The binder covered a mixed surface of helices, strands and loops on a bacterial polymerase beta nucleotidyltransferase domain-containing protein, where aromatic and aliphatic side chains lay beside acidic ones. All structures and binding outcomes here were computational predictions, and none was measured experimentally.

Target sequence: MQIIADTLRPYAKKITTIGLFGSRATGTYRENSDIDLVLYGTLDENDVDHLHTLFEESSLPVKVDVMAYHLIDYPPLKAHVTAVMRPLFSKGNDFDPL

Starting minibinder, 71 residues: PNLGTMAGLRRAIEELMRRRDEVAVGRSSEMRLRAWKLLFRMEVAYKRRDIRAAASLARETQAELRRVAAQ

Predicted starting complex, target first:
């Protein structure tokens, strides 16, 4: 969790909630499964792309996939995320900008 | 479509969106999730005008939709 929070820190002011979805949220994951993150807030497409790069360059041994909730246009995907999302951090915890 | 141009990529996105909707019946959201994530990333790359990234994601999305359809 610390590496995820550290990687996201440059965007802390644009993120209100960090959540898990996919197999790690539903409990069907393996040790090497992707980490699927959904970020609530005001991130734009450039921010999302930059975060993918930052995670690729991080020391995490698994792939991290990043989505910005408000950029999801496909209703079945949005519904899936809403149904299974598990919050990791919310506003007012240790994710405030430095 | 010509994946080397913005116009060709837009047509590819529209085609992949139709295919995504077509492979919905009888399939769980878990089976389709990877294709959904890939198309999200492709749309992000397209909006950023990153032609090479969008083209690569288009090919990967197409392959994933074929895999889902074959199940």
């Amino acid at each position: 969790m610390q590496i995820i929070a550290d990687t996201l820190r440059p965007y802390a002011k644009k993120i209100t909630t960090i959540g898990l979805f996919g197999s790690r949220a539903t409990g069907t994951y393996r040790e090497n499964s992707d980490i699927d993150l959904v970020l609530y807030g005001t991130l734009d497409e450039n921010d999302v792309d930059h975060l993918h790069t930052l995670f690729e360059e991080s020391s995490l041994p698994v792939k991290v996939d990043v989505m910005a909730y408000h950029l999801i246009d496909y209703p079945p995907l949005k519904a899936h995320v809403t149904a299974v999302m598990r919050p990791l951090f919310s506003k007012g915890n240790d994710f405030d900008p430095l | 479509p010509n994946l080397g141009t913005m116009a060709g990529l837009r047509r590819a996105i529209e085609e992949l969106m139709r295919r995504r909707d077509e492979v919905a019946v009888g399939r769980s959201s878990e089976m389709r999730l990877r294709a959904w994530k890939l198309l999200f990333r492709m749309e992000v790359a397209y909006k950023r005008r990153d032609i090479r990234a969008a083209a690569s994601l288009a090919r990967e999305t197409q392959a994933e939709l074929r895999r889902v359809a074959a199940q």

The binder's second helix supplied most of the starting interface. Its Leu33, Trp36 and Phe40 rested on largely hydrophobic target residues, while its Lys37, Lys47 and Arg48 formed salt bridges. From the first helix, Arg20 and Asp21 reached target Tyr74. Each mutant was made from the current lead, initially this design, and compared with it.

The predicted interaction between the target and the L33I, V44L mutant suffered greatly. Binder Leu33 had touched target Phe21 and His80, whereas isoleucine traded Phe21 for Leu77. Binder Leu44 added target Val48, but binder Arg48 lost its contacts with Glu45 and Asn46. This mutant alone could not separate the two substitutions.

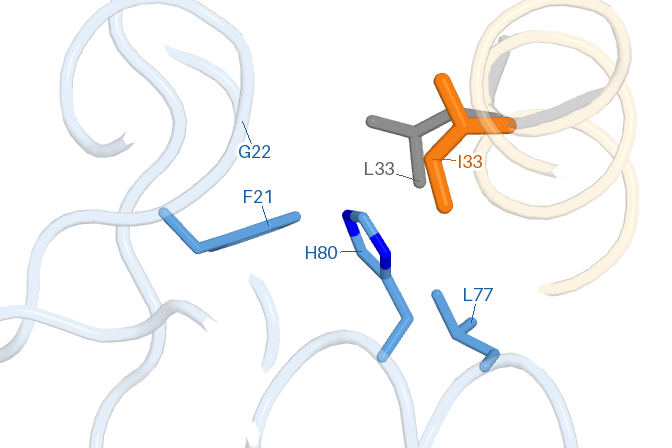
L33I beside target Phe21, Leu77 and His80, with the old side chain gray, the new one orange and target residues blue. Dashes in these pictures mark polar contacts in a single prediction; the text goes by what most predictions agree on, which may be fewer bonds.

The binder was altered by S29N, K47P and R48L, and its modelled grip loosened sharply. No reliable placement emerged. Binder Lys47 and Arg48 had paired with target Glu45 and Asp49, while Ser29 had only grazed target His80. Removing both charges probably hurt, as might putting proline within the second helix.

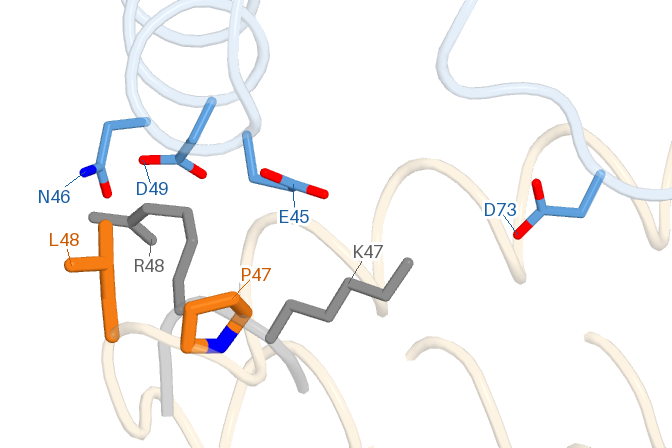
R48L and K47P laid onto the earlier pose, near target Glu45, Asn46 and Asp49.

Substitution V44L, taken alone, roughly matched the current lead in predicted standing. Leucine kept valine's contact with target Glu45 and reached Val48, while binder Arg48 lost its hydrogen bond to target Asn46. This implicated L33I, alone or in combination, in the earlier drop.

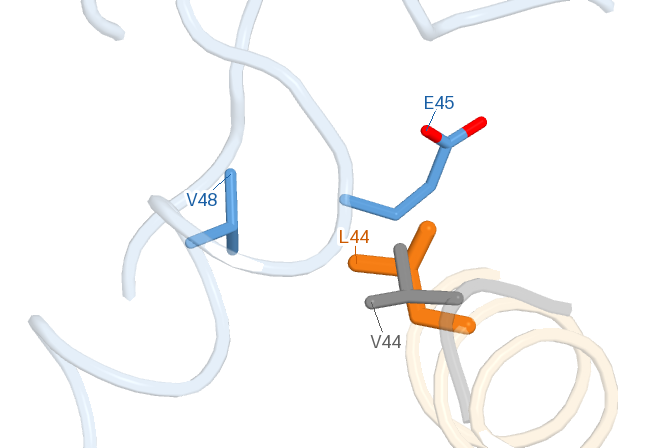
V44L beside target Glu45 and Val48.

The computed interaction with the R20Y, W36I, K37R mutant suffered badly, and the binder shifted. Its Trp36 had lain against target Tyr74, Pro76 and Leu77, but isoleucine sat by Phe21, His80 and Val84. Binder Arg37 touched target Gly22 and lacked lysine's bridges to Asp36 and Asp65, while binder position 20 moved from Tyr74 to His80. Conserving charge did not preserve the salt bridges in this combination.

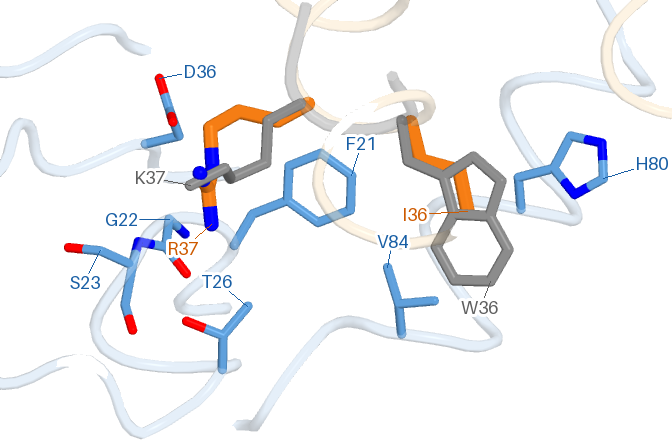
K37R and W36I near target Phe21, Gly22, Asp36 and His80, with the old binder laid onto the new pose.

With R41Y and V44G, the binder's predicted grip became far looser. Its Arg41 had rested on target His52 and its Val44 on Glu45, but the mutant could not be positioned with confidence. Glycine removes side-chain packing and destabilizes helices, although the bulky tyrosine could also have contributed.

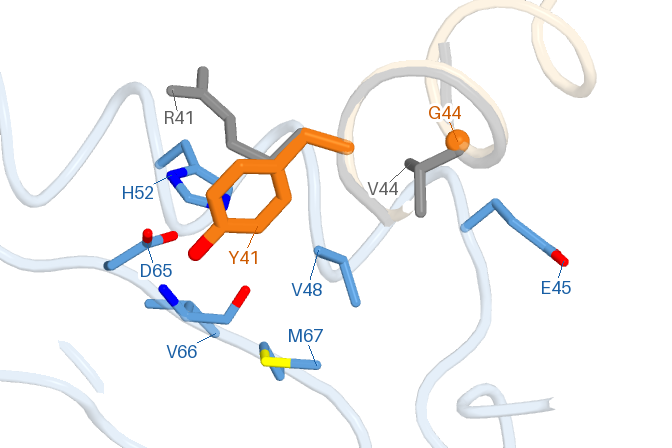
R41Y and V44G laid onto the earlier pose, near target Glu45, His52 and Asp65.

Substitution V44I outperformed the current lead in the prediction and was carried forward. Isoleucine lay against target Glu45 just as valine had, so that contact did not explain the gain. Since its isomer leucine had been neutral, shape probably mattered more than added bulk.

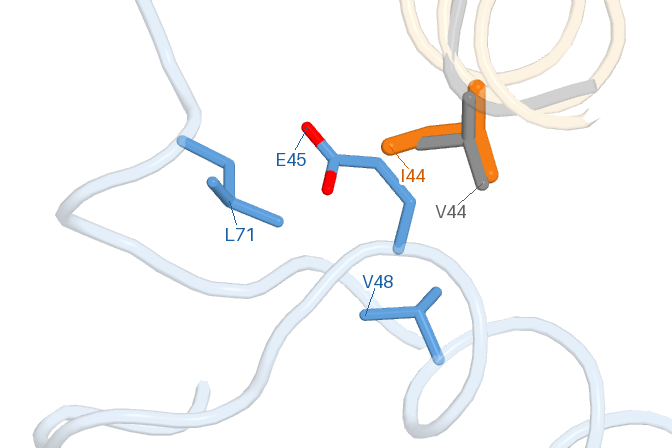
V44I beside target Glu45, Val48 and Leu71.

The modelled interaction with the W36Y mutant suffered heavily. Tyrosine retained target Tyr74 and Leu77 but lost Pro76, suggesting that this patch needed tryptophan's broader ring system. Elsewhere, binder Lys47 lost its bridge to target Glu45, and binder Glu43 came near the likewise negative target Asp73.

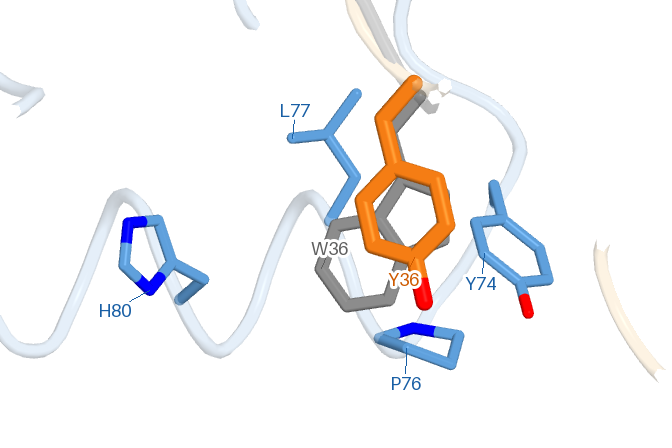
W36Y beside target Tyr74, Pro76 and Leu77.

The binder was altered by F40L, R41K and R48K, which greatly loosened its expected grip. Its placement became uncertain. In the current lead, Phe40 covered target Met67, Leu71 and Ile72, while Arg41 bridged to target Asp65 and Arg48 to target Asp49. Leucine lacks the flat ring and lysine offers fewer hydrogen-bonding geometries than arginine, so either kind of change might have mattered.

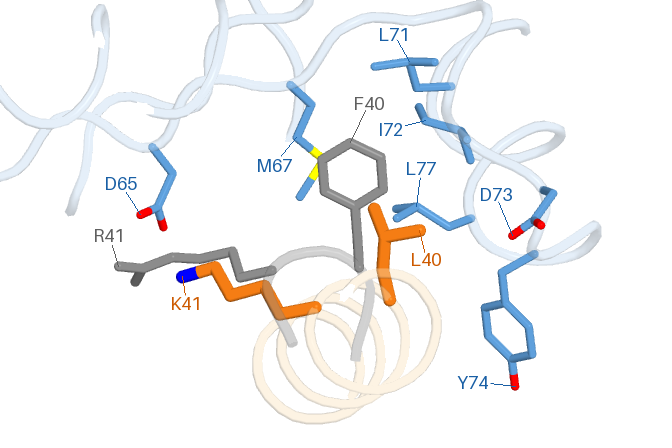
F40L and R41K near target Asp65, Met67, Leu71 and Ile72.

Substitution R48Y fell far below the current lead in computed standing. Tyrosine still hydrogen-bonded to target Asn46 and touched Asp49, but the salt bridge and the Glu45 contact disappeared. This acidic target helix apparently preferred a positive partner.

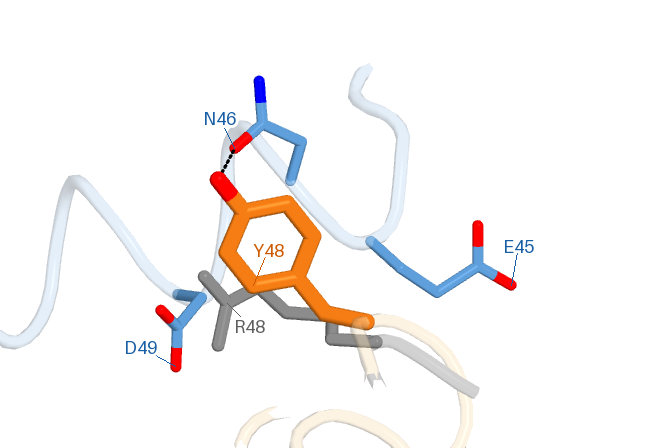
R48Y beside target Glu45, Asn46 and Asp49.

The predicted interaction with the K37T, I44P mutant suffered severely, leaving no dependable arrangement. Short, neutral threonine could not replace binder Lys37's bridges to target Asp36 and Asp65. Proline, lacking a backbone amide hydrogen, may also have distorted the helix where it faced target Glu45.

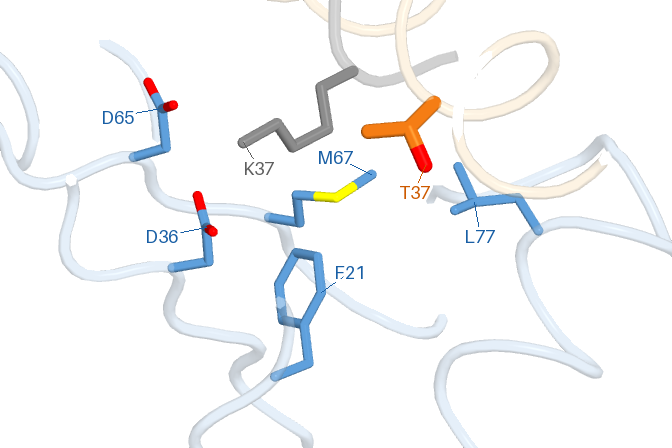
K37T laid onto the earlier pose, near target Phe21, Asp36 and Asp65.

After E30D, W36Y and F40H, the binder's modelled grip loosened. Its His40 kept phenylalanine's partners, its Tyr36 again missed target Pro76, and position 30 stayed peripheral. Binder Lys47 switched its bridge from target Glu45 to Asp73, and binder Ile44 gained target Leu71. These adjustments may explain why the loss was smaller than with W36Y alone.

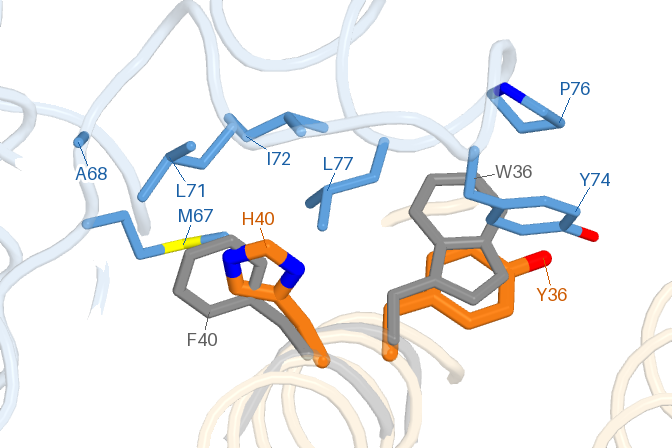
F40H and W36Y near target Met67, Ile72, Tyr74 and Pro76.

The set D21A, W36Y, F40H underperformed the current lead by a wide predicted margin, with no trustworthy placement. It shared both ring substitutions with the previous mutant but kept binder Glu30 and removed Asp21's hydrogen bond to target Tyr74. That bond may have steadied a weakened interface, though D21A was not isolated.

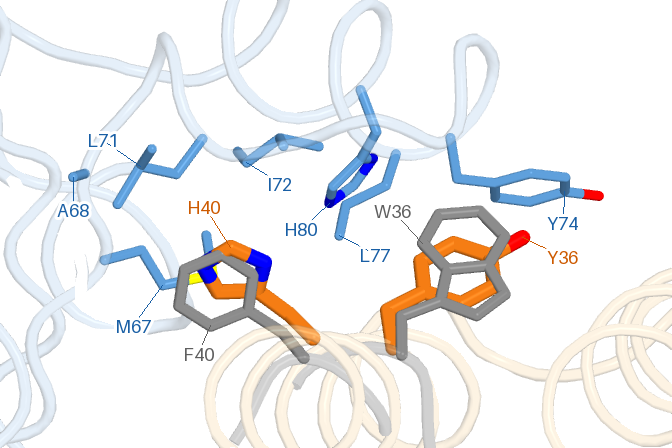
F40H and W36Y near target Met67, Leu71, Tyr74 and His80.

The computed interaction with the D21N, K47I, R48H mutant suffered greatly, and its contacts could not be reliably assigned. The original side chains had bonded to target Tyr74, Glu45 and Asp49, respectively. Isoleucine and mostly neutral histidine probably left the two acids without their charged partners.

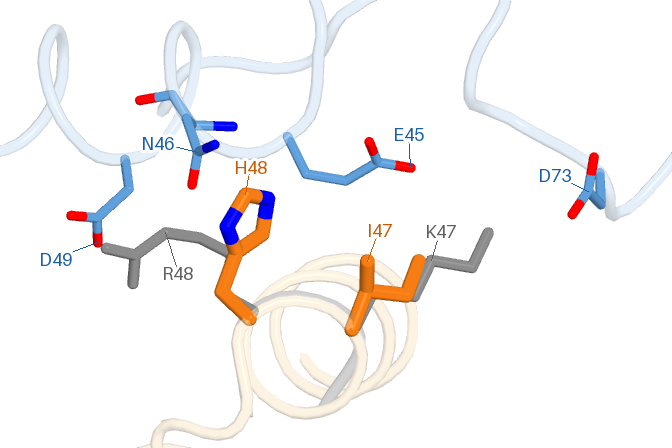
R48H and K47I laid onto the earlier pose, near target Glu45, Asn46 and Asp49.

The binder was altered by R48Q, and its predicted grip loosened. Glutamine touched target Glu45, Asn46 and Asp49 without arginine's hydrogen bond or salt bridge. It cost less than tyrosine, perhaps through flexibility, but both results pointed to the value of the charge.

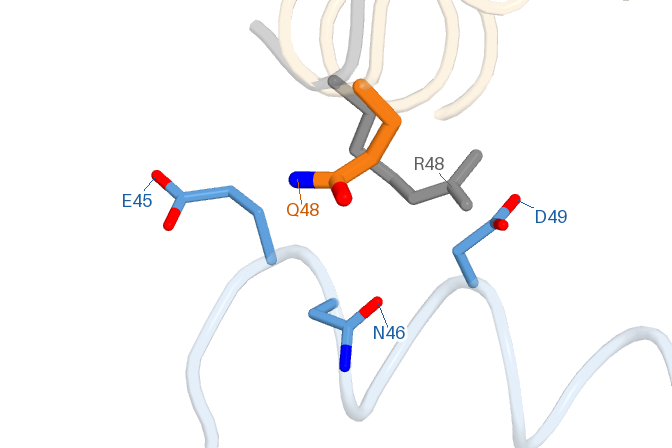
R48Q beside target Glu45, Asn46 and Asp49.

The set E15A53 pair of substitutions, E15R and A53K, outperformed the current lead in the prediction, and both were kept. On the binder's third helix, Ala53 had made no lasting contact, whereas lysine bridged to target Asp49. Binder Trp36 also gained target His80. The new bridge was a plausible cause, but E15R, though without a steady contact, could have helped by making the binder more positive.

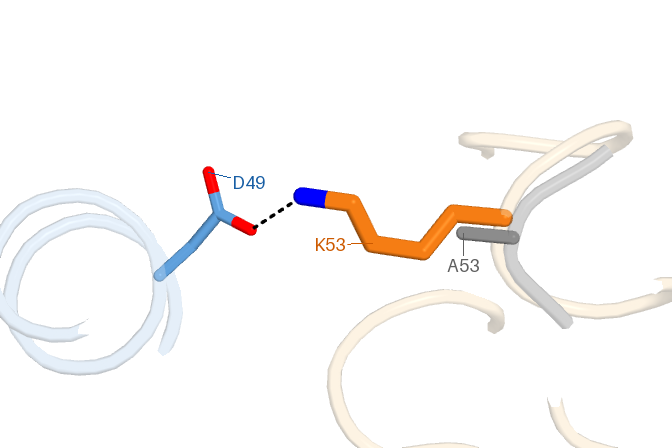
A53K beside target Asp49.

The modelled interaction with the M17K, S29P, E43Q mutant benefited, making it the current lead. Binder Glu43 had placed a negative charge near target Asp73, and glutamine hydrogen-bonded to it instead. Binder Lys17 bridged to the same aspartate, where methionine had made no stable contact. Binder Pro29 kept serine's contact with target His80, near the start of the second helix, where proline is usually tolerated. Better charge pairing probably helped, although no substitution was tested alone.

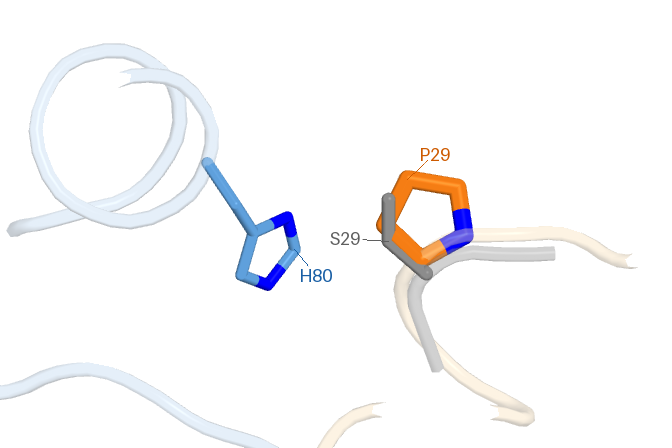
S29P beside target His80.

With F40Y, the binder's expected grip stayed about as it was, and the substitution was not retained. Tyrosine preserved the packing against target Met67, Leu71 and Ile72 and added a hydrogen bond to the Ala68 backbone. The cost of stripping water from the hydroxyl may have offset that bond.

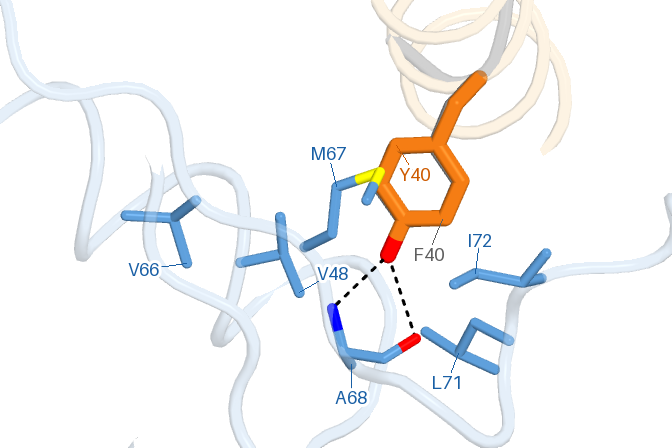
F40Y beside target Met67, Ala68, Leu71 and Ile72.

The best design overall carried E15R, M17K, S29P, E43Q, V44I and A53K. It was predicted to be far better than the start, with a confidently modelled interface.

Final sequence: PNLGTMAGLRRAIERLKRRRDEVAVGRSPEMRLRAWKLLFRMQIAYKRRDIRKAASLARETQAELRRVAAQ

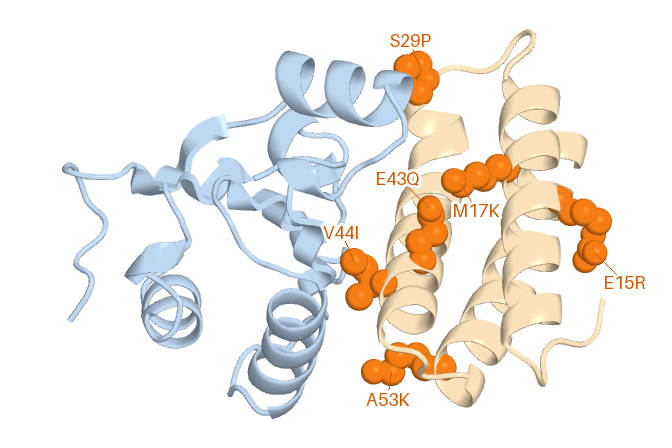
The final complex, with the target pale blue, the binder pale orange and side chains that differ from the start as orange spheres.

The predictions favored a hydrophobic core on the binder's second helix: Leu33 against target Phe21 and His80, Trp36 across target Tyr74, Pro76 and Leu77, and phenylalanine or tyrosine at 40 over target Met67, Leu71 and Ile72. Isoleucine was the best residue tried at binder position 44.

Around that core, they favored positive or polar partners for the target's acids: Lys37 for Asp36 and Asp65, Lys47 for Glu45, Arg48 and Lys53 for Asp49, and Lys17 and Gln43 for Asp73. Among these, only Arg48 was tested by single substitutions. Binder Asp21's hydrogen bond to target Tyr74 also seemed worth keeping. The predictions argued against shrinking binder Trp36 or neutralizing Arg48 and, less directly, against isoleucine at 33, an acid facing target Asp73, and proline or glycine within the body of the binding helix.